Biochemist: The target is a GSKIP domain-containing protein from Bacteroides: MKEMQALNNLLTKTFLDISNEIRNIGYNVEYTNNSQKEYDSYCITRENEIYYILKMGITSPGTIKVQLEGNELILQKNTIKIVKNDTPQNIIEEIRKGFEPIISKIESMHTEAENIQ

The starting antibody Fv, numbered sequentially along each chain, is: VH: DVQLQESGPSLVKPSQTLSLTCSVTGDSWTFDIWSWIRKFPGNRLEYMGYVAEEDNTYYNPSLKSRISITRDTSKNQYYLDLNSVTTEDTATYYCANLDDDYWGQGTLVTVSA VL: DIVLTQSPATLSVTPGNSVSLSCRASQSVYKFLHWYQQKSHESPRLLIKYASTLVSGIPSRFSGSGSGTDFTLSINSVETEDFGMYFCQQDHRPPYTFGGGTKLEIK

In silico complex, binder last:
């Protein structure tokens, strides 16, 4: 159905703006296409080293999952619930809220890494 | 909706292996994280570990030499094995998807001679 | 390990009154602190995630505040169904840990 594709387009568009927040912390964000169709994957890099893998996808109508990985651990995960027939503007806002823990995890880990020595 | 149910023995002898199964029904996704948590007498909770996609696992260091968490995605089942148990392993064991707040009902396992 | 210390261990309250439950972390967990309720013979239920975000379907009389090391769960006008155990839980740094719990009971 076109509903899943429309939601995916909003997720992708909204993530473009969110990715700028990750860049402002000090990382590059690069799309990494893989053979799995259930989610998109992004490498978060600094000085050509991969620090994090960020995965996101629509798992059922109205459900978006996001996952941050690093050092072979799942560092942060969040589930975003979208109300049926919600407006695009409200959906964008819910997506932004859903990424707040991911951004905060990257920020906290970046701050802790800089404070070492 | 997703439902989780723990199954396995309710009584295990010291030095044996405690083995539990978490059966998941409803829509699940390979991206999900499946955790084991136990609650001791006295209401203390301990996070034991998880298994996720591609057999990505994490074990609490306090248990790492004794614990194994595995999965069989064809059966939608997740397994806890805890080796060399003692009476201090008596607890109610839960499987959970913490991110979505899905919990099994819990199963009490008593370790007694 | 990050130790979460909850206080008080037991809190007796008359329905209709408001209460606050404390959780203190041994080191900063930023906002990665969550609150669970567990009633007798039930599984835990998530109330508040990320210190202050109310979970969908949880009554608005529940609220959370704090960041870093000091966190509070507040229940405005306690109802009879609110009695039970309350746990804080952190997922900032493995191993993920739970607090020792606060028992909310009728006075």
């Amino acid at each position: 159905m076109k509903e899943m594709q429309a939601l995916n387009n909003l997720l992708t568009k909204t993530f473009l703006d969110i990715s700028n927040e990750i860049r402002n912390i000090g990382y590059n964000v690069e799309y990494t296409n893989n053979s799995q169709k259930e989610y998109d994957s992004y490498c978060i890099t600094r000085e050509n080293e991969i620090y994090y893998i960020l995965k996101m996808g629509i798992t059922s109508p109205g459900t978006i999952k996001v996952q941050l990985e690093g050092n072979e651990l799942i560092l942060q995960k969040n589930t975003i619930k979208i109300v049926k027939n919600d407006t695009p503007q409200n959906i964008i806002e819910e997506i932004r809220k859903g990424f707040e823990p991911i951004i905060s995890k990257i920020e906290s880990m970046h701050t802790e890494a800089e404070n070492i020595q | 909706d997703v439902q989780l149910q723990e199954s396995g023995p309710s009584l295990v002898k010291p030095s044996q292996t405690l083995s539990l199964t978490c059966s998941v029904t409803g829509d699940s996704w390979t991206f999900d994280i499946w955790s084991w948590i136990r609650k001791f007498p006295g209401n203390r909770l301990e996070y034991m570990g998880y298994v996720a996609e591609e057999d990505n696992t994490y074990y609490n260091p306090s248990l790492k030499s004794r614990i194994s968490i595995t999965r069989d995605t064809s059966k939608n089942q997740y397994y806890l094995d805890l080796n060399s148990v003692t009476t201090e392993d008596t607890a109610t064991y839960y499987c959970a998807n913490l991110d979505d707040d899905y919990w099994g009902q819990g199963t009490l396992v008593t370790v007694s001679a | 390990d990050i130790v979460l210390t909850q206080s008080p261990a037991t809190l007796s309250v008359t329905p209709g009154n408001s209460v606050s439950l404390s959780c203190r972390a041994s080191q900063s967990v930023y906002k990665f602190l969550h609150w669970y309720q567990q009633k007798s013979h039930e599984s835990p239920r998530l109330l508040i995630k990320y210190a202050s975000t109310l979970v969908s379907g949880i009554p608005s009389r529940f609220s959370g505040s704090g960041s870093g090391t000091d966190f509070t769960l507040s229940i405005n006008s306690v109802e009879t169904e609110d009695f039970g155990m309350y746990f804080c839980q952190q997922d900032h740094r493995p191993p993920y840990t739970f607090g020792g719990g606060t028992k909310l009971e009728i006075k």

Structural biologist: Every structure and binding outcome here is a computed prediction, not a measurement.

Biochemist: The first trial pairs VH F31Y with VL Y50H. What happens?

Structural biologist: VH F31 rests against target Y39, K55, K65, Q67 and K77. VL Y50 touches target P101 and hydrogen-bonds to Q76 and the K77 backbone. The pair is predicted to weaken binding, so the start remains the incumbent. VH Y31 keeps only the Y39 packing, though its backbone now bonds to K77, and VL H50 keeps only P101. Either set of losses could be responsible.

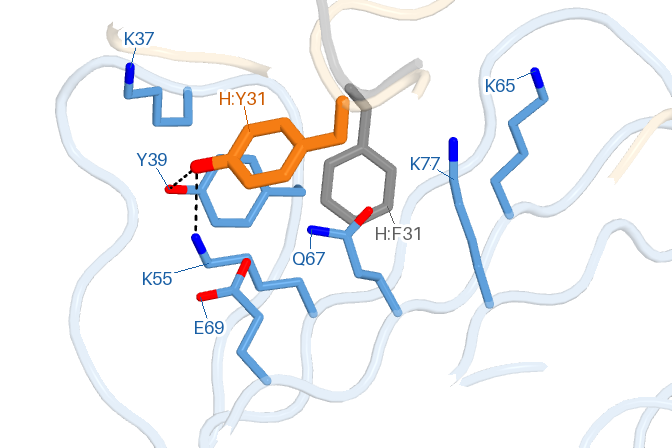
VH F31Y near target Y39, K55, Q67 and K77, with the old side chain gray, the new one orange and target residues blue. The close-ups each come from a single predicted structure, whose polar contacts are dashed; the text goes by what most predictions agree on, which may be fewer bonds.

Biochemist: What about VL Y96W?

Structural biologist: The tyrosine hydrogen-bonds to the backbone of target I74. The mutation is expected to enhance affinity and is carried forward. Tryptophan only grazes I74, but VL D91 gains a hydrogen bond to target Q76. The benefit may be indirect, with the larger ring settling its loop differently.

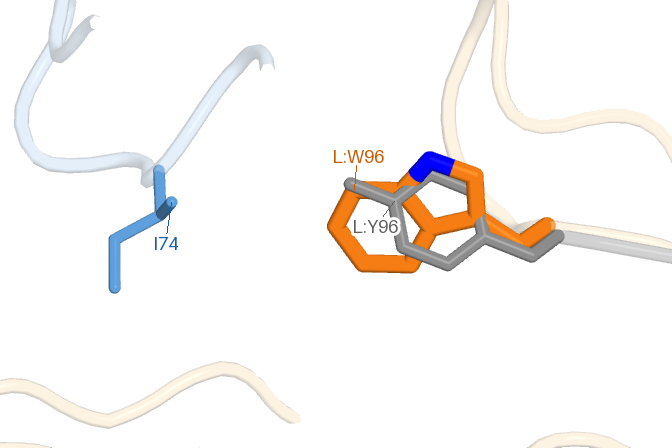
VL Y96W beside target I74.

Biochemist: And VH Y58W?

Structural biologist: VH Y58 lies against target L73. Predicted binding is essentially unchanged, and the incumbent stays. Tryptophan keeps that contact, VL P94 and VL W96 also meet L73, and VH E53 reaches target Y39. These extra contacts bring no evident benefit.

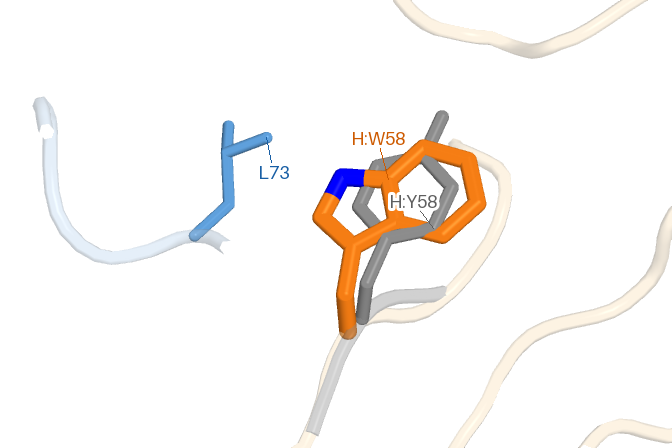
VH Y58W beside target L73.

Biochemist: What does adding a hydroxyl with VL F32Y do?

Structural biologist: The phenylalanine sits against target Q76 and the helical residues P101, S104 and K105. The modelled interaction stays about as strong, so the mutation is not kept. Tyrosine preserves the packing and bonds to the P101 and K105 backbones, while VH W29 gains a hydrogen bond to target E38. The new bonds may only repay the cost of taking polar groups out of water.

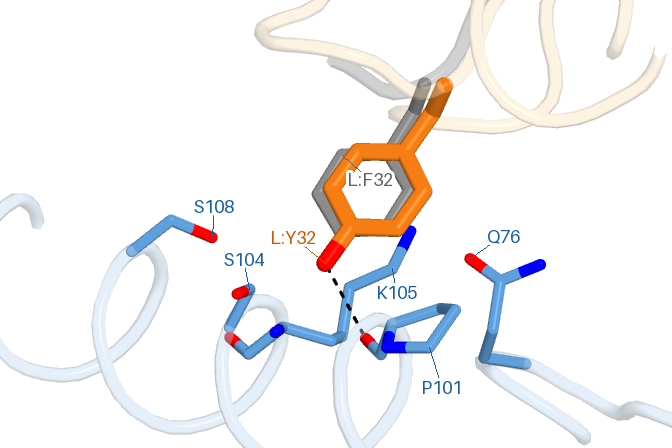
VL F32Y among target Q76, P101, S104 and K105.

Biochemist: How do VH Y50W and VL Y50D fare together?

Structural biologist: VH Y50 contacts target I74 and hydrogen-bonds to its backbone. VL Y50 lies against target Q76, N78 and P101, bonding to Q76 and the K77 backbone. The pair is predicted to impair binding severely and is dropped. The complex cannot be modelled reliably, so the new contacts are unknown. Each mutation removes a tyrosine that combines packing with hydrogen bonding, which plausibly matters.

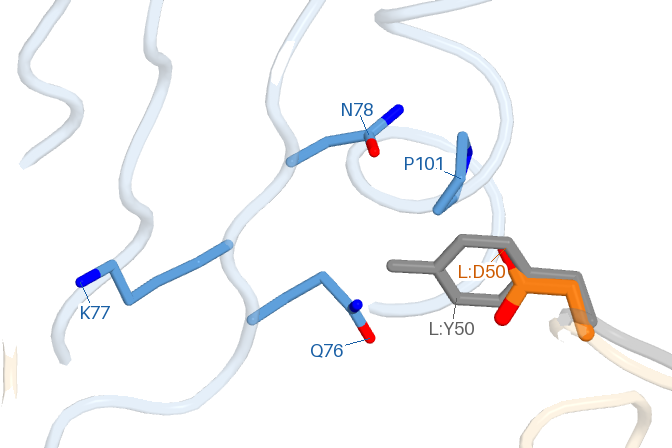
VL Y50D with target Q76, K77, N78 and P101.

Biochemist: What comes of VL P94R?

Structural biologist: This CDR-L3 proline just brushes target L73. Predicted binding is greatly reduced, so proline stays. Arginine meets L73 and bonds to the target I74 backbone, but the antibody shifts and VH Y58 loses its contact with L73. Proline's rigidity may hold the loop in a shape that suits its neighbours.

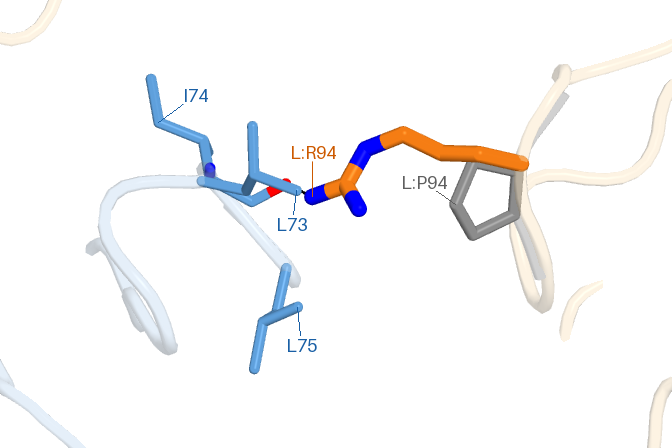
VL P94R near target L73, I74 and L75.

Biochemist: And VL F32W with VL D91Y?

Structural biologist: VL F32 contacts target Q76, P101, S104 and K105. VL D91 hydrogen-bonds to Q76 and, through its own backbone, to K105. The modelled interaction gets much weaker, and neither is kept. VL W32 gains a bond to target S108 and VL Y91 retains the backbone bond, but both lose Q76. VL Y50 also loses its bond to the target K77 backbone. The added bulk may crowd this region, though neither mutation is tested alone.

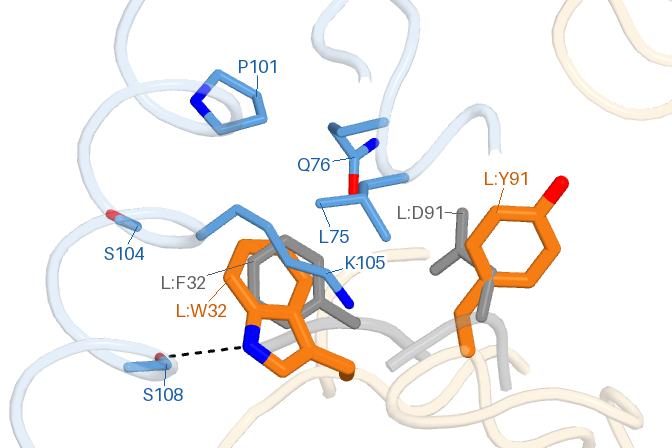
VL F32W and VL D91Y near target Q76, P101, K105 and S108.

Biochemist: What about VH D100N with VL F32I?

Structural biologist: VH D100 forms a salt bridge with target K65 and a hydrogen bond with T79, while VL F32 spans target Q76 and the helix. This combination is expected to reduce affinity sharply, and the incumbent stands. No dependable binding arrangement emerges. Losing the negative charge, the flat aromatic surface or both could explain it.

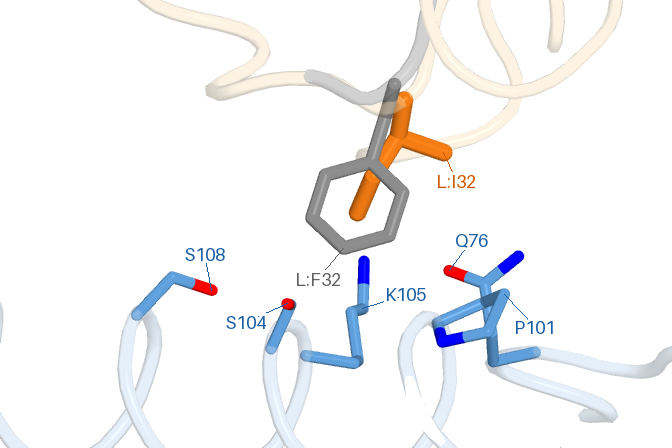
VL F32I with target Q76, P101, S104 and K105.

Biochemist: How do VH W29F and VH I33V turn out?

Structural biologist: VH W29 touches the target in the starting model but has no consistent contact in the incumbent. VH I33 meets target I74 and K77. The pair is predicted to strengthen binding, and both join the incumbent. VH F29 nestles against target E38, G57, T59 and K65, while VH V33 keeps the isoleucine's partners. The smaller ring may seat more steadily, but the valine could contribute too.

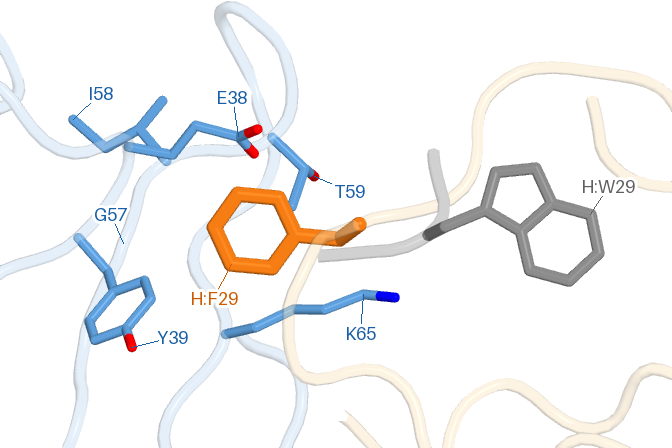
VH W29F near target E38, G57, T59 and K65.

Biochemist: What does VH F31L do?

Structural biologist: The phenylalanine now touches target Y39, K55, M56, K65 and Q67. Predicted binding is improved, and leucine is carried forward. It keeps Y39, K55 and Q67, and its backbone hydrogen-bonds to target K77. Tyrosine makes that bond too but loses more of the packing, so a compact hydrophobic side chain may be better at combining the two.

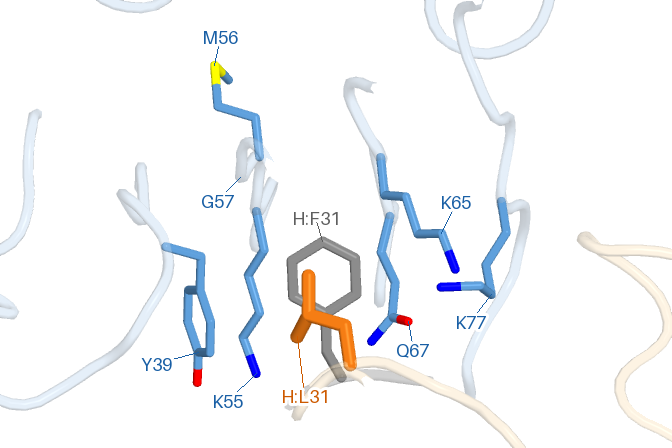
VH F31L among target Y39, K55, Q67 and K77.

Biochemist: And next door, VH T30N?

Structural biologist: Threonine hydrogen-bonds to target E38 through its side chain and backbone. Predicted binding is about the same, so threonine stays. Asparagine only skims target E38 and Y39, while VL K49 gains a bond to the target T79 backbone. Either that compensates, or the E38 bonds may be worth little.

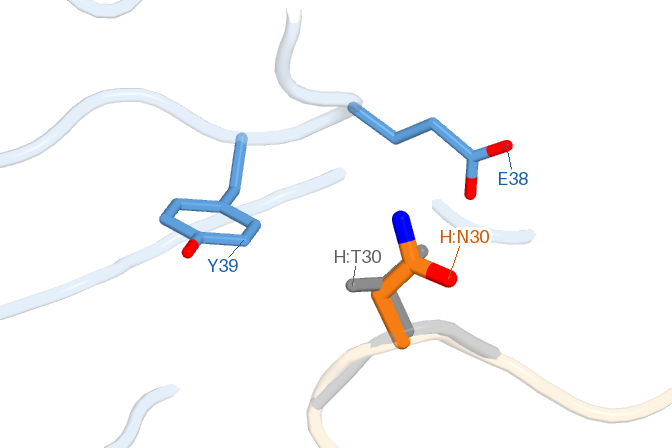
VH T30N beside target E38 and Y39.

Biochemist: What follows from removing a charge with VH E53L?

Structural biologist: The glutamate touches and hydrogen-bonds to target Y39 and forms a salt bridge with K55, but it also sits near the negative E69. Expected affinity hardly moves, leaving the incumbent in place. Leucine keeps only the Y39 packing, and VL K49 again bonds to the target T79 backbone. Relief from repulsion may offset the lost attractions.

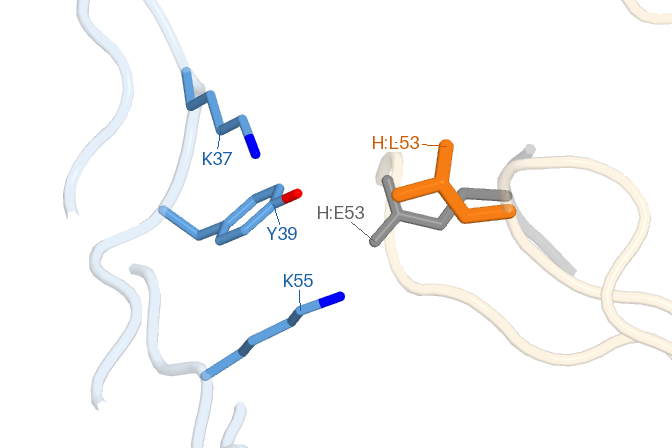
VH E53L near target K37, Y39 and K55.

Biochemist: What about removing a hydroxyl with VH Y50F?

Structural biologist: This tyrosine leans on target I74 and bonds to its backbone. The modelled interaction gets weaker, so tyrosine is retained. Phenylalanine touches target L73 and I74 but cannot make the hydrogen bond. Since only the hydroxyl differs, that bond probably contributes more than the added packing.

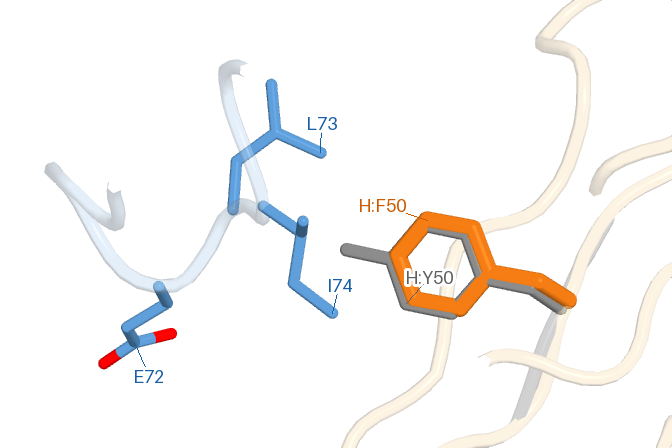
VH Y50F beside target E72, L73 and I74.

Biochemist: How does VH T30A fare with VH Y50R?

Structural biologist: VH T30 bonds to target E38, and VH Y50 engages target I74 and its backbone. The pair is predicted to weaken binding greatly and is set aside. Alanine keeps its backbone bond to E38 and rests against target E38 and Y39. Arginine touches I74 without the hydrogen bond, and VH V33 loses I74. Given the phenylalanine result, disruption around I74 seems the likelier cause, though alanine's effect is not isolated.

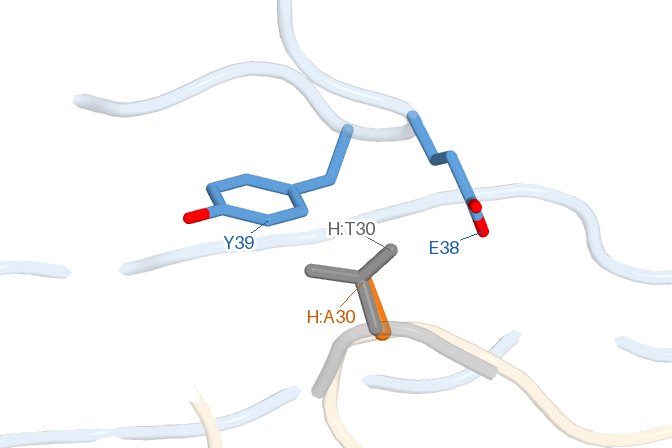
VH T30A beside target E38 and Y39.

Biochemist: And VH Y50E with VL Y30H?

Structural biologist: VH Y50 holds target I74 as before, while VL Y30 lies along target S108 and E112 and hydrogen-bonds to E112. Predicted binding is much reduced, so the incumbent remains. VH E50 scarcely reaches I74, and VL H30 keeps only S108. Elsewhere, VH L31 loses its bond to target K77, VL K49 its bond to target N78, and VL Y50 its packing against target Q76. The smaller side chains may together loosen the wider interface.

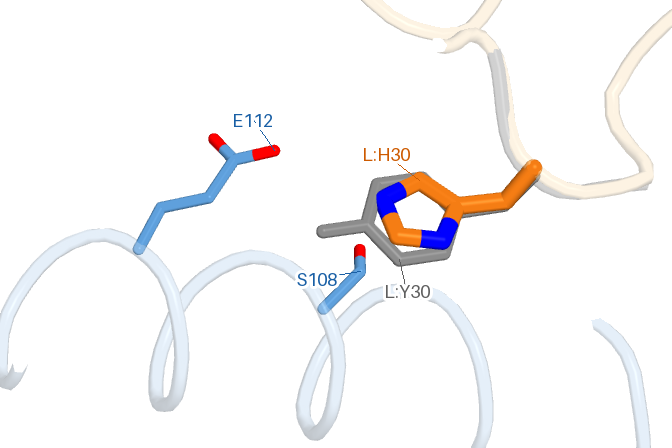
VL Y30H near target S108 and E112.

Biochemist: What happens with VL H92Y?

Structural biologist: Histidine hydrogen-bonds to target E112, and its backbone bonds to target K105. Predicted binding is effectively unchanged, so histidine stays. Tyrosine preserves those bonds, adds one to target S108, and lies against K105, S108 and E112. The contacts alone do not explain the lack of a gain.

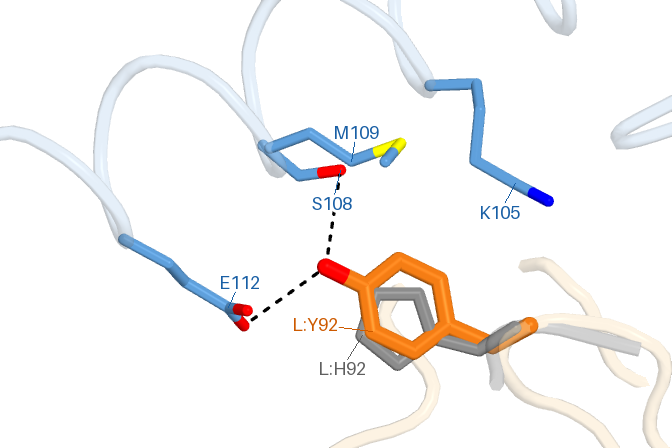
VL H92Y near target K105, S108, M109 and E112.

Biochemist: Which design comes out best overall?

Structural biologist: The incumbent carrying VH W29F, VH F31L, VH I33V and VL Y96W is predicted to bind far more strongly than the start. Its sequence is: VH: DVQLQESGPSLVKPSQTLSLTCSVTGDSFTLDVWSWIRKFPGNRLEYMGYVAEEDNTYYNPSLKSRISITRDTSKNQYYLDLNSVTTEDTATYYCANLDDDYWGQGTLVTVSA VL: DIVLTQSPATLSVTPGNSVSLSCRASQSVYKFLHWYQQKSHESPRLLIKYASTLVSGIPSRFSGSGSGTDFTLSINSVETEDFGMYFCQQDHRPPWTFGGGTKLEIK

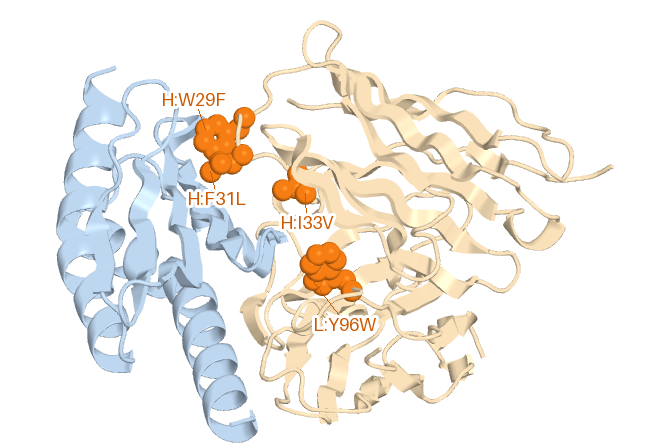
The final complex, with the target pale blue, the binder pale orange and side chains that differ from the start as orange spheres.

Biochemist: So what does this target want from a binder?

Structural biologist: The predictions favor moderately sized hydrophobic side chains in CDR-H1: leucine at VH 31 against target Y39, K55 and Q67, and phenylalanine at VH 29 paired with valine at VH 33. They also favor tryptophan at VL 96, despite its slight direct contact.

Tyrosine at VH 50 has the clearest role, offering a ring for target I74 and a hydroxyl for its backbone. Evidence from paired mutations, which is less certain, supports keeping tyrosines at VL 50 for target Q76 and K77 and at VL 30 for target E112. It likewise supports aspartates at VH 100 for target K65 and at VL 91 for target Q76. Against the helix, VL 32 accepts phenylalanine or tyrosine.

VH 30, VH 53, VH 58 and VL 92 each tolerate the single mutation tried, without a predicted gain. The models argue against replacing VH Y50, putting arginine in place of VL P94, or enlarging VL 32 and VL 91 together. Above all, they favor preserving the close fit and hydrogen bonds along target I74 to T79 over simply adding contacts.